Q: The target is an RNA 2',3'-cyclic phosphodiesterase from Halanaerobiaceae, with this sequence: MMRLFIAIKLPALLRDNLCRQLDILKKEINAGLKWVKKDHYHITLRFLGEVKGDKIFDIKKAIDIVAQGTAIAPLLFKGSGAFPYPDNPKIFYLGVDKGEDYLKIIHYKLEDELVKIGFKREDRSYTPHITLARSRRNTDMKRLSRDIKELMNKEFFVGEMVLEKISLIKSELKSDGPVYQDIYSVSL

The starting design is this 66-residue minibinder: MELTPEQKAERAEKRLLEAIEEAEATISREDAEILDGRWDDFVEHHGIENVEEQADKLIEEVEALR

Folding the sequences together gives this model.
Amino acid sequence: MMRLFIAIKLPALLRDNLCRQLDILKKEINAGLKWVKKDHYHITLRFLGEVKGDKIFDIKKAIDIVAQGTAIAPLLFKGSGAFPYPDNPKIFYLGVDKGEDYLKIIHYKLEDELVKIGFKREDRSYTPHITLARSRRNTDMKRLSRDIKELMNKEFFVGEMVLEKISLIKSELKSDGPVYQDIYSVSL
Amino acid sequence: MELTPEQKAERAEKRLLEAIEEAEATISREDAEILDGRWDDFVEHHGIENVEEQADKLIEEVEALR
């Protein structure tokens, strides 16, 4: 079983800009968050979960089909939020402004192809985002929620990129954070 | 009175965290953090629908590791 997801990786300049903005935010939030490493920033297009290795060939084919029908496009990131909701901020994230609808189209095209090879269609709508931090176990969630809501009221603008590559990524969860390995990439 | 989806998710998370805590003497800290990370990934990508089923699966894994 392999833990897989399909994603768009951020270019180095944007990762650096985002990291600088987050350094400011880290000064304002008490202990309670595990911050995502700069090299791990990405936009998930489709989370696959635990997948048998014999599915990888079919997953690559699905990505190829979607990539052939997908043009390059600009993406702009703005705003922040929390999953599942701000009163229980397990995941603190940066939103997508320009290109949000385009990312949704790509996500649903991937889902259509993945259903053909046995994946289950998701019941809820897809929200394109970049995960910035996750709450720590046993955190004071009332205090964290208040801090997150105050941060969500601030303007947060990181910059722009071009969507030009889709990657299949393996994730291994470790005690000091995940380890990512690119298994496959397709240029658009 | 019927629980809201948010209340069901809080109940499911509590069940998982309690199972991990009860098993702390027999499972590694690394395994506990991996299970917690899988819960967070589920919430991030699949939302709070079906959270009780996911909690059941992870609790079974806690018990299998004990």

Where do they meet?

A: The binder's second helix lies across target strands bearing Arg3, Thr44, Phe47, Ile91 and Arg134, while its first helix reaches the target's Tyr85 and Lys90. All structures and binding effects here are computed, not measured.

Q: Does E6T+E13K+H46F give the target a stronger partner than the starting design?

A: No, a weaker one is predicted. Originally, binder Glu6 rests on target Tyr85, Glu13 pairs with target Lys90, and His46 hydrogen-bonds to target Glu122. The variant has no reliable placement. Lys13 might repel Lys90, but no swap can be singled out.

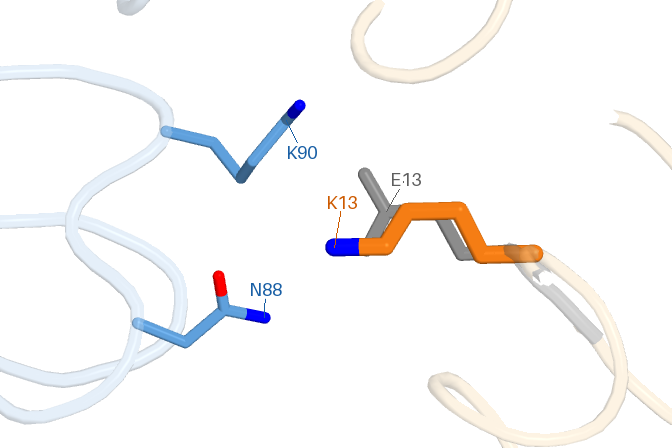
E13K near target Asn88 and Lys90, with the variant laid onto the earlier pose (old side chain gray, new orange, target blue). Throughout, dashed lines are the polar contacts of just the one model drawn; the text counts only contacts that most of the models share.

Q: Would you expect E13D+R38K+H45Y to loosen the binder's hold?

A: No, the predicted hold tightens, making this the working design. In helix 2, Tyr45 keeps histidine's packing against target Thr44 and Phe47, and adds a hydrogen bond to Thr44. Lys38 no longer crowds the like-charged target Arg3 as arginine does. Asp13 preserves the salt bridge to target Lys90, though binder Asp40 loses its own. Any of the swaps may contribute.

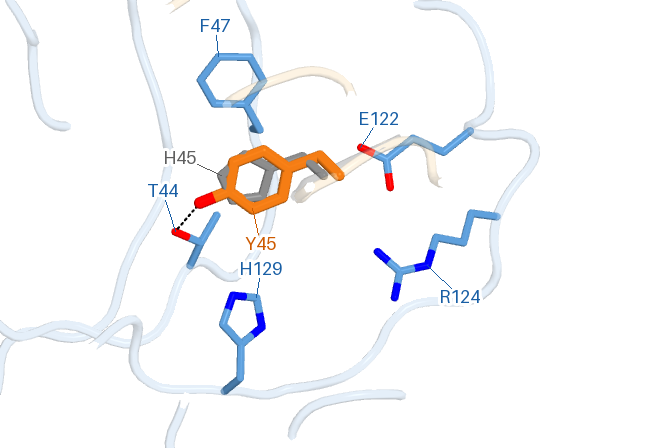
H45Y with target Thr44, Phe47, Glu122, Arg124 and His129.

Q: How's binding affected by E6Q?

A: It isn't, really, in the prediction, so Glu6 stays. Either side chain in this helix 1 position lies against target Tyr85, with the same backbone hydrogen bond, suggesting the charge is dispensable.

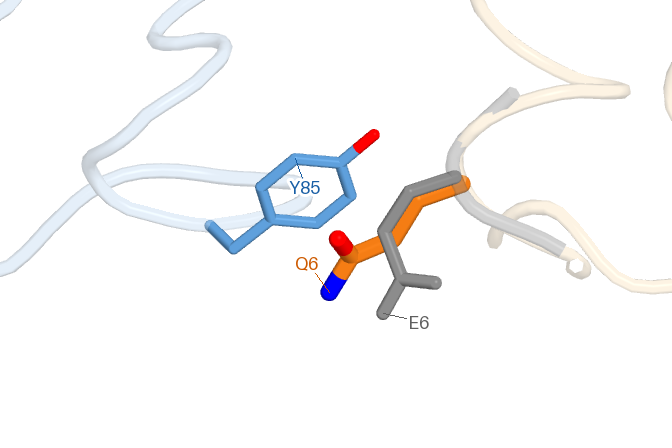
E6Q beside target Tyr85.

Q: Does the D40A variant bind more tightly or more loosely than the working design?

A: More tightly, as modelled, and it is carried forward. Asp40 in helix 2 sits against target Arg134 without a salt bridge, whereas alanine just brushes Arg134 and target Ile91. Binder Asp41 now pairs with Arg134 and Glu44 settles against target Thr131, although binder Asp36 loses its bridge to target Arg137. Removing an unpaired carboxylate may help its neighbours fit.

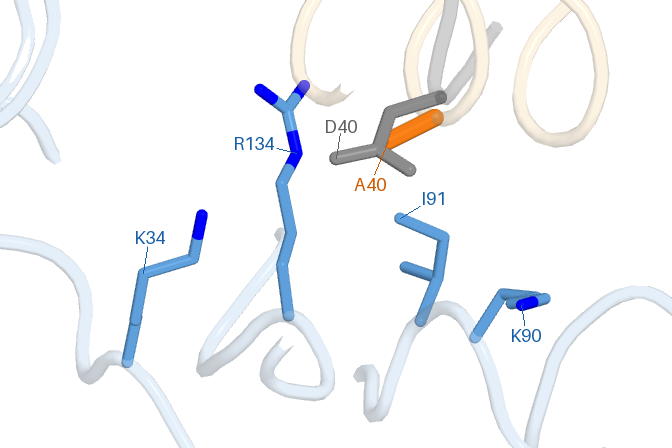
D40A among target Lys34, Lys90, Ile91 and Arg134.

Q: Does D41W make the binder less effective?

A: Yes, far less effective by prediction. Asp41, midway along helix 2, forms salt bridges with target Arg3 and Arg134. Tryptophan touches the target's Phe47, Arg134, Ser171, Leu173 and Tyr180, but that broad packing apparently cannot replace a negative charge between arginines.

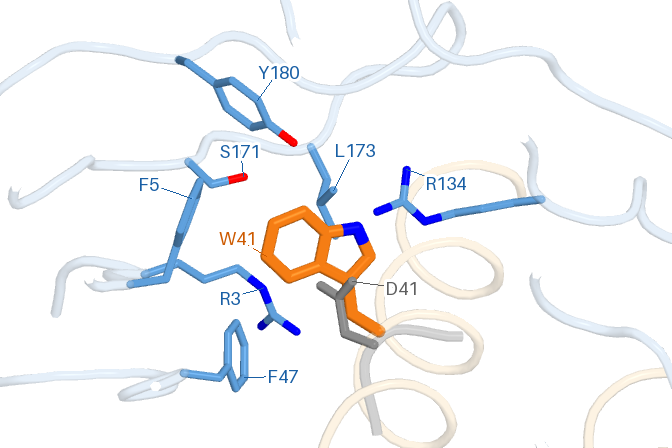
D41W with target Arg3, Phe47, Arg134, Leu173 and Tyr180.

Q: Does H46Y give the target a stronger partner?

A: No, its computed binding is weaker. His46, at the end of helix 2, only grazes the target's Phe47, Glu122 and Arg124 in the working design. Tyrosine sits more fully against Phe47 and Glu122, while elsewhere binder Asp13 loses a hydrogen bond to target Asn88 and other contacts form. These changes don't clearly explain the decline.

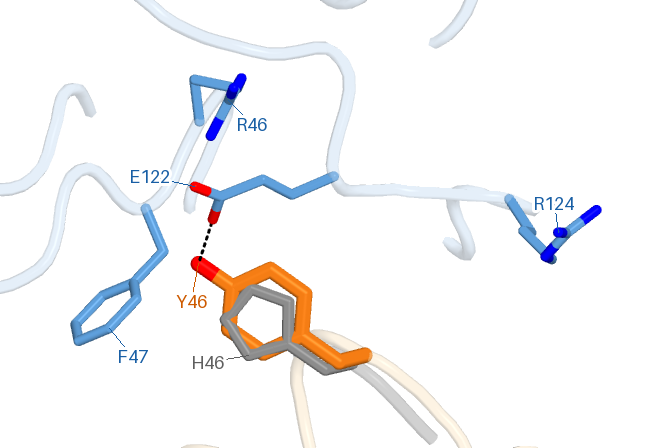
H46Y near target Arg46, Phe47, Glu122 and Arg124.

Q: Would you expect E44L to loosen the hold?

A: Yes, the predicted hold loosens greatly. Glu44 in helix 2 nestles against the target's Phe83 and Ile91, hydrogen-bonds to its His129 and Thr131, makes a backbone hydrogen bond with its Arg124, and pairs with its Arg134. With leucine, the binder finds no dependable position. The pocket probably needs a polar tip as well as a greasy stem.

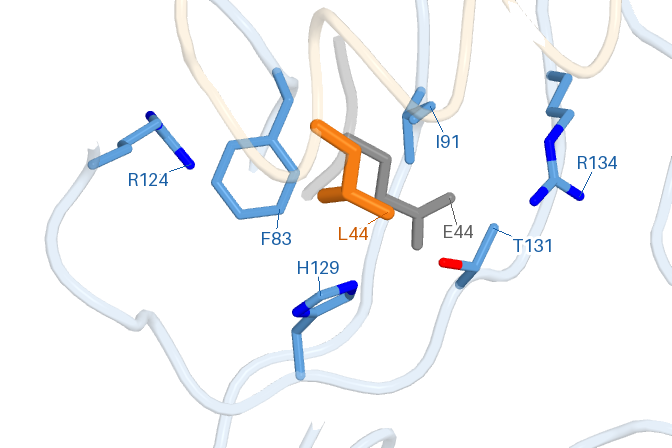
E44L with target Phe83, Ile91, His129, Thr131 and Arg134.

Q: How's binding affected by D36Y?

A: Positively, according to the prediction, so Tyr36 joins the working design. This helix 2 position trades a salt bridge with target Lys34 for a hydrogen bond to target Ser135 and packing along target Arg136 and Arg137. An aromatic ring suits arginine's long, flat side chain, which may outweigh the losses, including binder Asp41's bridge to target Arg134.

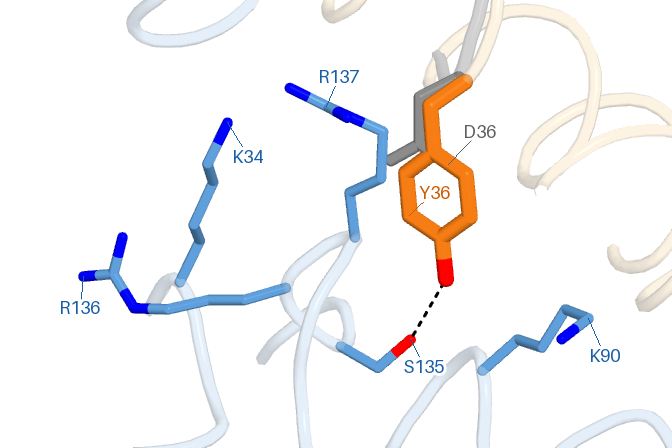
D36Y with target Lys34, Ser135, Arg136 and Arg137.

Q: Does R29Q+Y45V bind more tightly or more loosely?

A: Far more loosely, as computed. In helix 2, Gln29 gains a hydrogen bond to target Arg137 where arginine has no stable contact. Val45 still touches target Phe47, but loses tyrosine's packing and hydrogen bond with target Thr44. The short side chain is the likelier cause, though the swaps aren't separated.

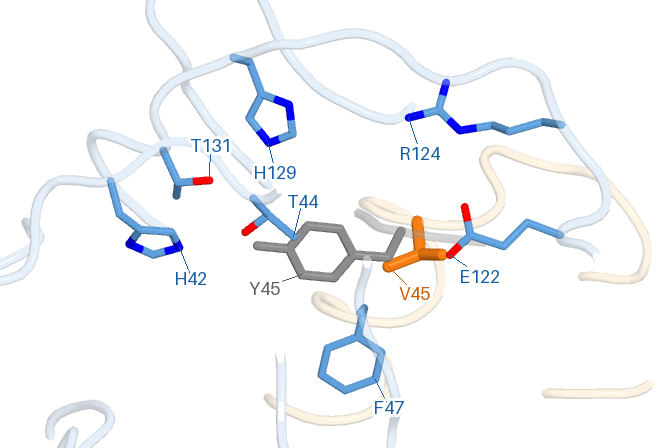
Y45V with target His42, Thr44, Phe47 and His129.

Q: Does A9Y+G37M make the binder less effective?

A: No, it is predicted to be more effective, and both swaps are kept. In helix 1, Ala9 hardly reaches target Tyr85, while tyrosine spreads over the target's Pro84, Tyr85, Asn88 and Lys90. In helix 2, Gly37 skims target Leu173, while methionine covers the target's Leu173, Lys174 and Gly177. Both appear to fill empty space, so either or both could account for the gain.

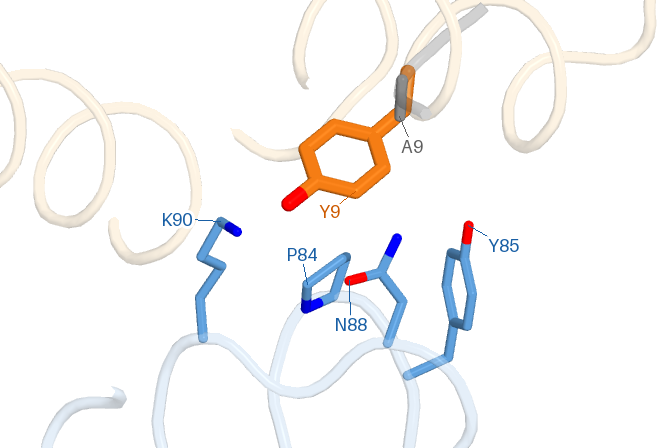
A9Y with target Pro84, Tyr85, Asn88 and Lys90.

Q: Does K14R+I48M give the target a stronger partner?

A: No, an equivalent one in the model, and the working design stands. Position 14 in helix 1 has no lasting target contact either way. In the loop after helix 2, Met48 keeps isoleucine's contact with target Pro84 and adds target Tyr85, while binder His46 loses a hydrogen bond to target Glu122.

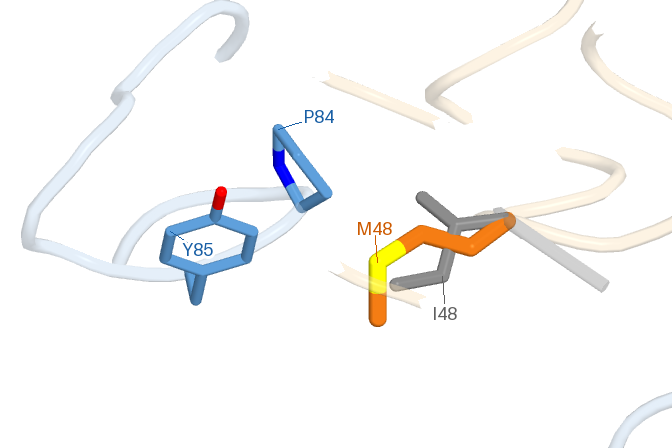
I48M beside target Pro84 and Tyr85.

Q: Would you expect D13E+K38R+A40E to loosen the hold?

A: Yes, it is predicted to loosen. Glu13 retains the bridge to target Lys90, but Arg38 again brings positive charge close to target Arg3. Glu40 pairs with target Lys34 and presses against target Arg134, while binder Tyr9 and Tyr36 each lose some packing. Repulsion at 38 or crowding at 40 could be responsible.

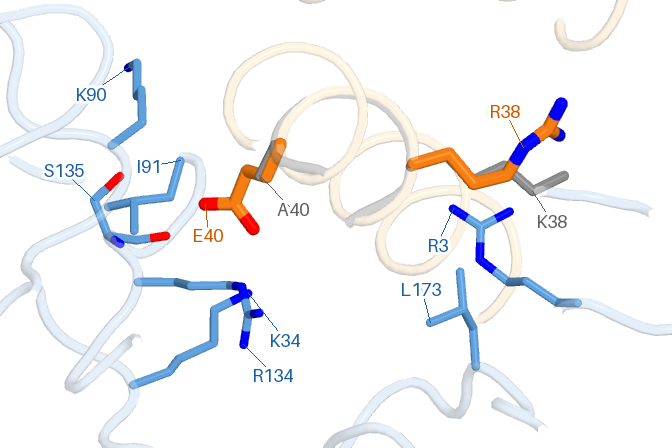
A40E and K38R with target Arg3, Lys34, Arg134 and Leu173.

Q: How's binding affected by E33D+V43I+E44Q?

A: Hardly at all, by prediction, so none of these helix 2 swaps is kept. Asp33 holds the bridge to target Arg137 and adds a hydrogen bond to target Ser175. Ile43 meets target Pro84 as valine does. Gln44 has glutamate's length and preserves its hydrogen bonds to the target's Arg124, His129 and Thr131, suggesting that reach and polarity matter more there than charge.

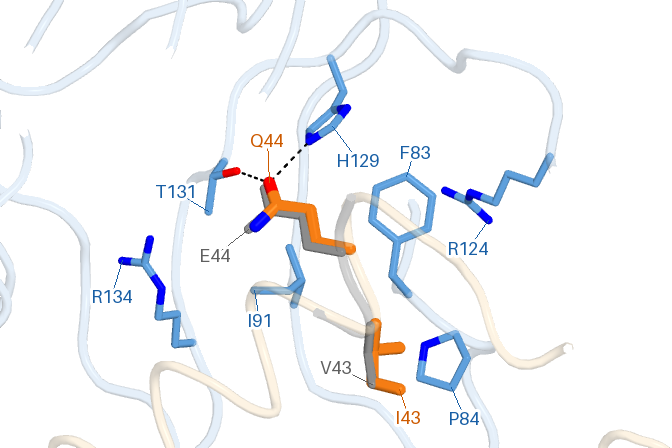
E44Q and V43I with target Phe83, Pro84, Ile91, His129 and Thr131.

Q: Does E6Q+E10D+E33D bind more tightly or more loosely?

A: Neither; modelled binding is about the same, and the working design is unchanged. In helix 1, Gln6 still rests on target Tyr85, and Asp10 keeps the hydrogen bond to Tyr85 while adding one to target Asn88. Asp33 again bonds to target Ser175, but binder Tyr36 loses its bond to the backbone of target Ser135. Extra hydrogen bonds at these edges seem to buy little.

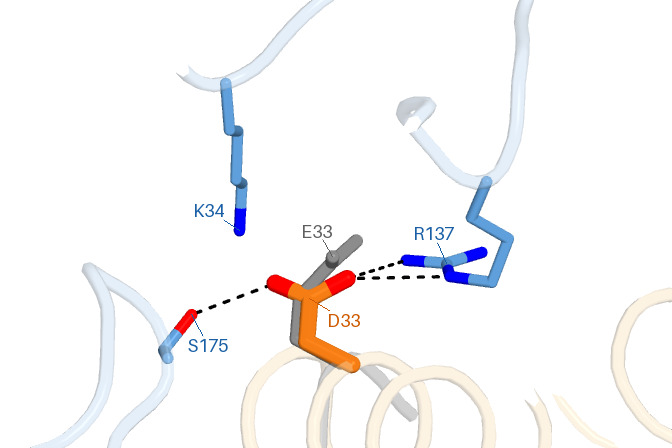
E33D with target Lys34, Arg137 and Ser175.

Q: Does E30S+A40G+E44N make the binder less effective?

A: Yes, much less effective in the prediction. Asn44 makes none of glutamate's contacts. Position 30 moves from target Ser175 to target Phe47, and position 40 from target Ile91 toward target Pro84, implying that helix 2 has shifted. Asparagine may be too short for the pocket, and glycine can destabilize a helix, but their effects are entangled.

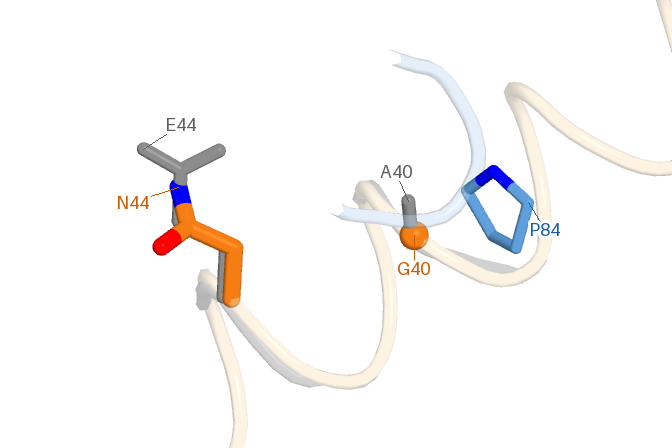
E44N and A40G with target Pro84, the old binder laid onto the new pose.

Q: Does E44F give the target a stronger partner?

A: No, a far weaker one is predicted. Phenylalanine still contacts the target's Phe83, Ile91 and His129 and keeps the backbone bond with its Arg124, but the hydrogen bonds to target His129 and Thr131 vanish. As with leucine, hydrophobic bulk seems a poor substitute for them.

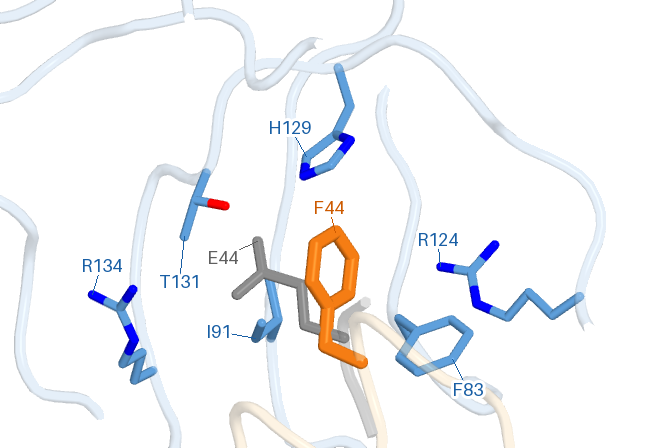
E44F with target Phe83, Ile91, Arg124, His129 and Thr131.

Q: Which design comes out best overall?

A: The one carrying A9Y+E13D+D36Y+G37M+R38K+D40A+H45Y, with a confidently modelled interface and far better predicted binding than the start. Its sequence is: MELTPEQKYERADKRLLEAIEEAEATISREDAEILYMKWADFVEYHGIENVEEQADKLIEEVEALR

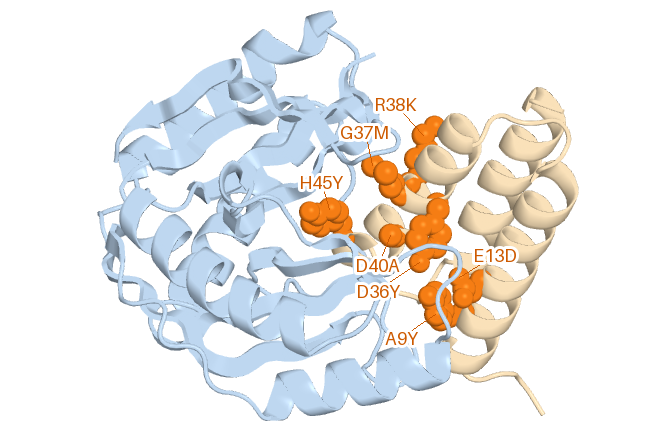
The final complex, target pale blue and binder pale orange, with side chains that differ from the start as orange spheres.

Q: What does this target want from a binder?

A: The predictions favor a polar core on helix 2. Binder position 44 needs a long hydrogen-bonding side chain, glutamate or apparently glutamine, to reach target His129 and Thr131. Position 41 favors aspartate facing target Arg3, and 45 favors tyrosine against target Thr44 and Phe47.

Around that core, they favor Tyr36 along the target's Ser135 to Arg137, a small alanine at 40, and an acid at 13 for target Lys90. Tyr9 by target Pro84 and Tyr85, and Met37 over target Leu173, help as a pair. Binder positions 6, 10, 33, 43 and 48 seem tolerant of conservative swaps.

They argue against leucine or phenylalanine at 44, tryptophan at 41 and tyrosine at 46. Less certainly, because these swaps come in groups, they also disfavor asparagine at 44, valine at 45, lysine at 13 and arginine at 38.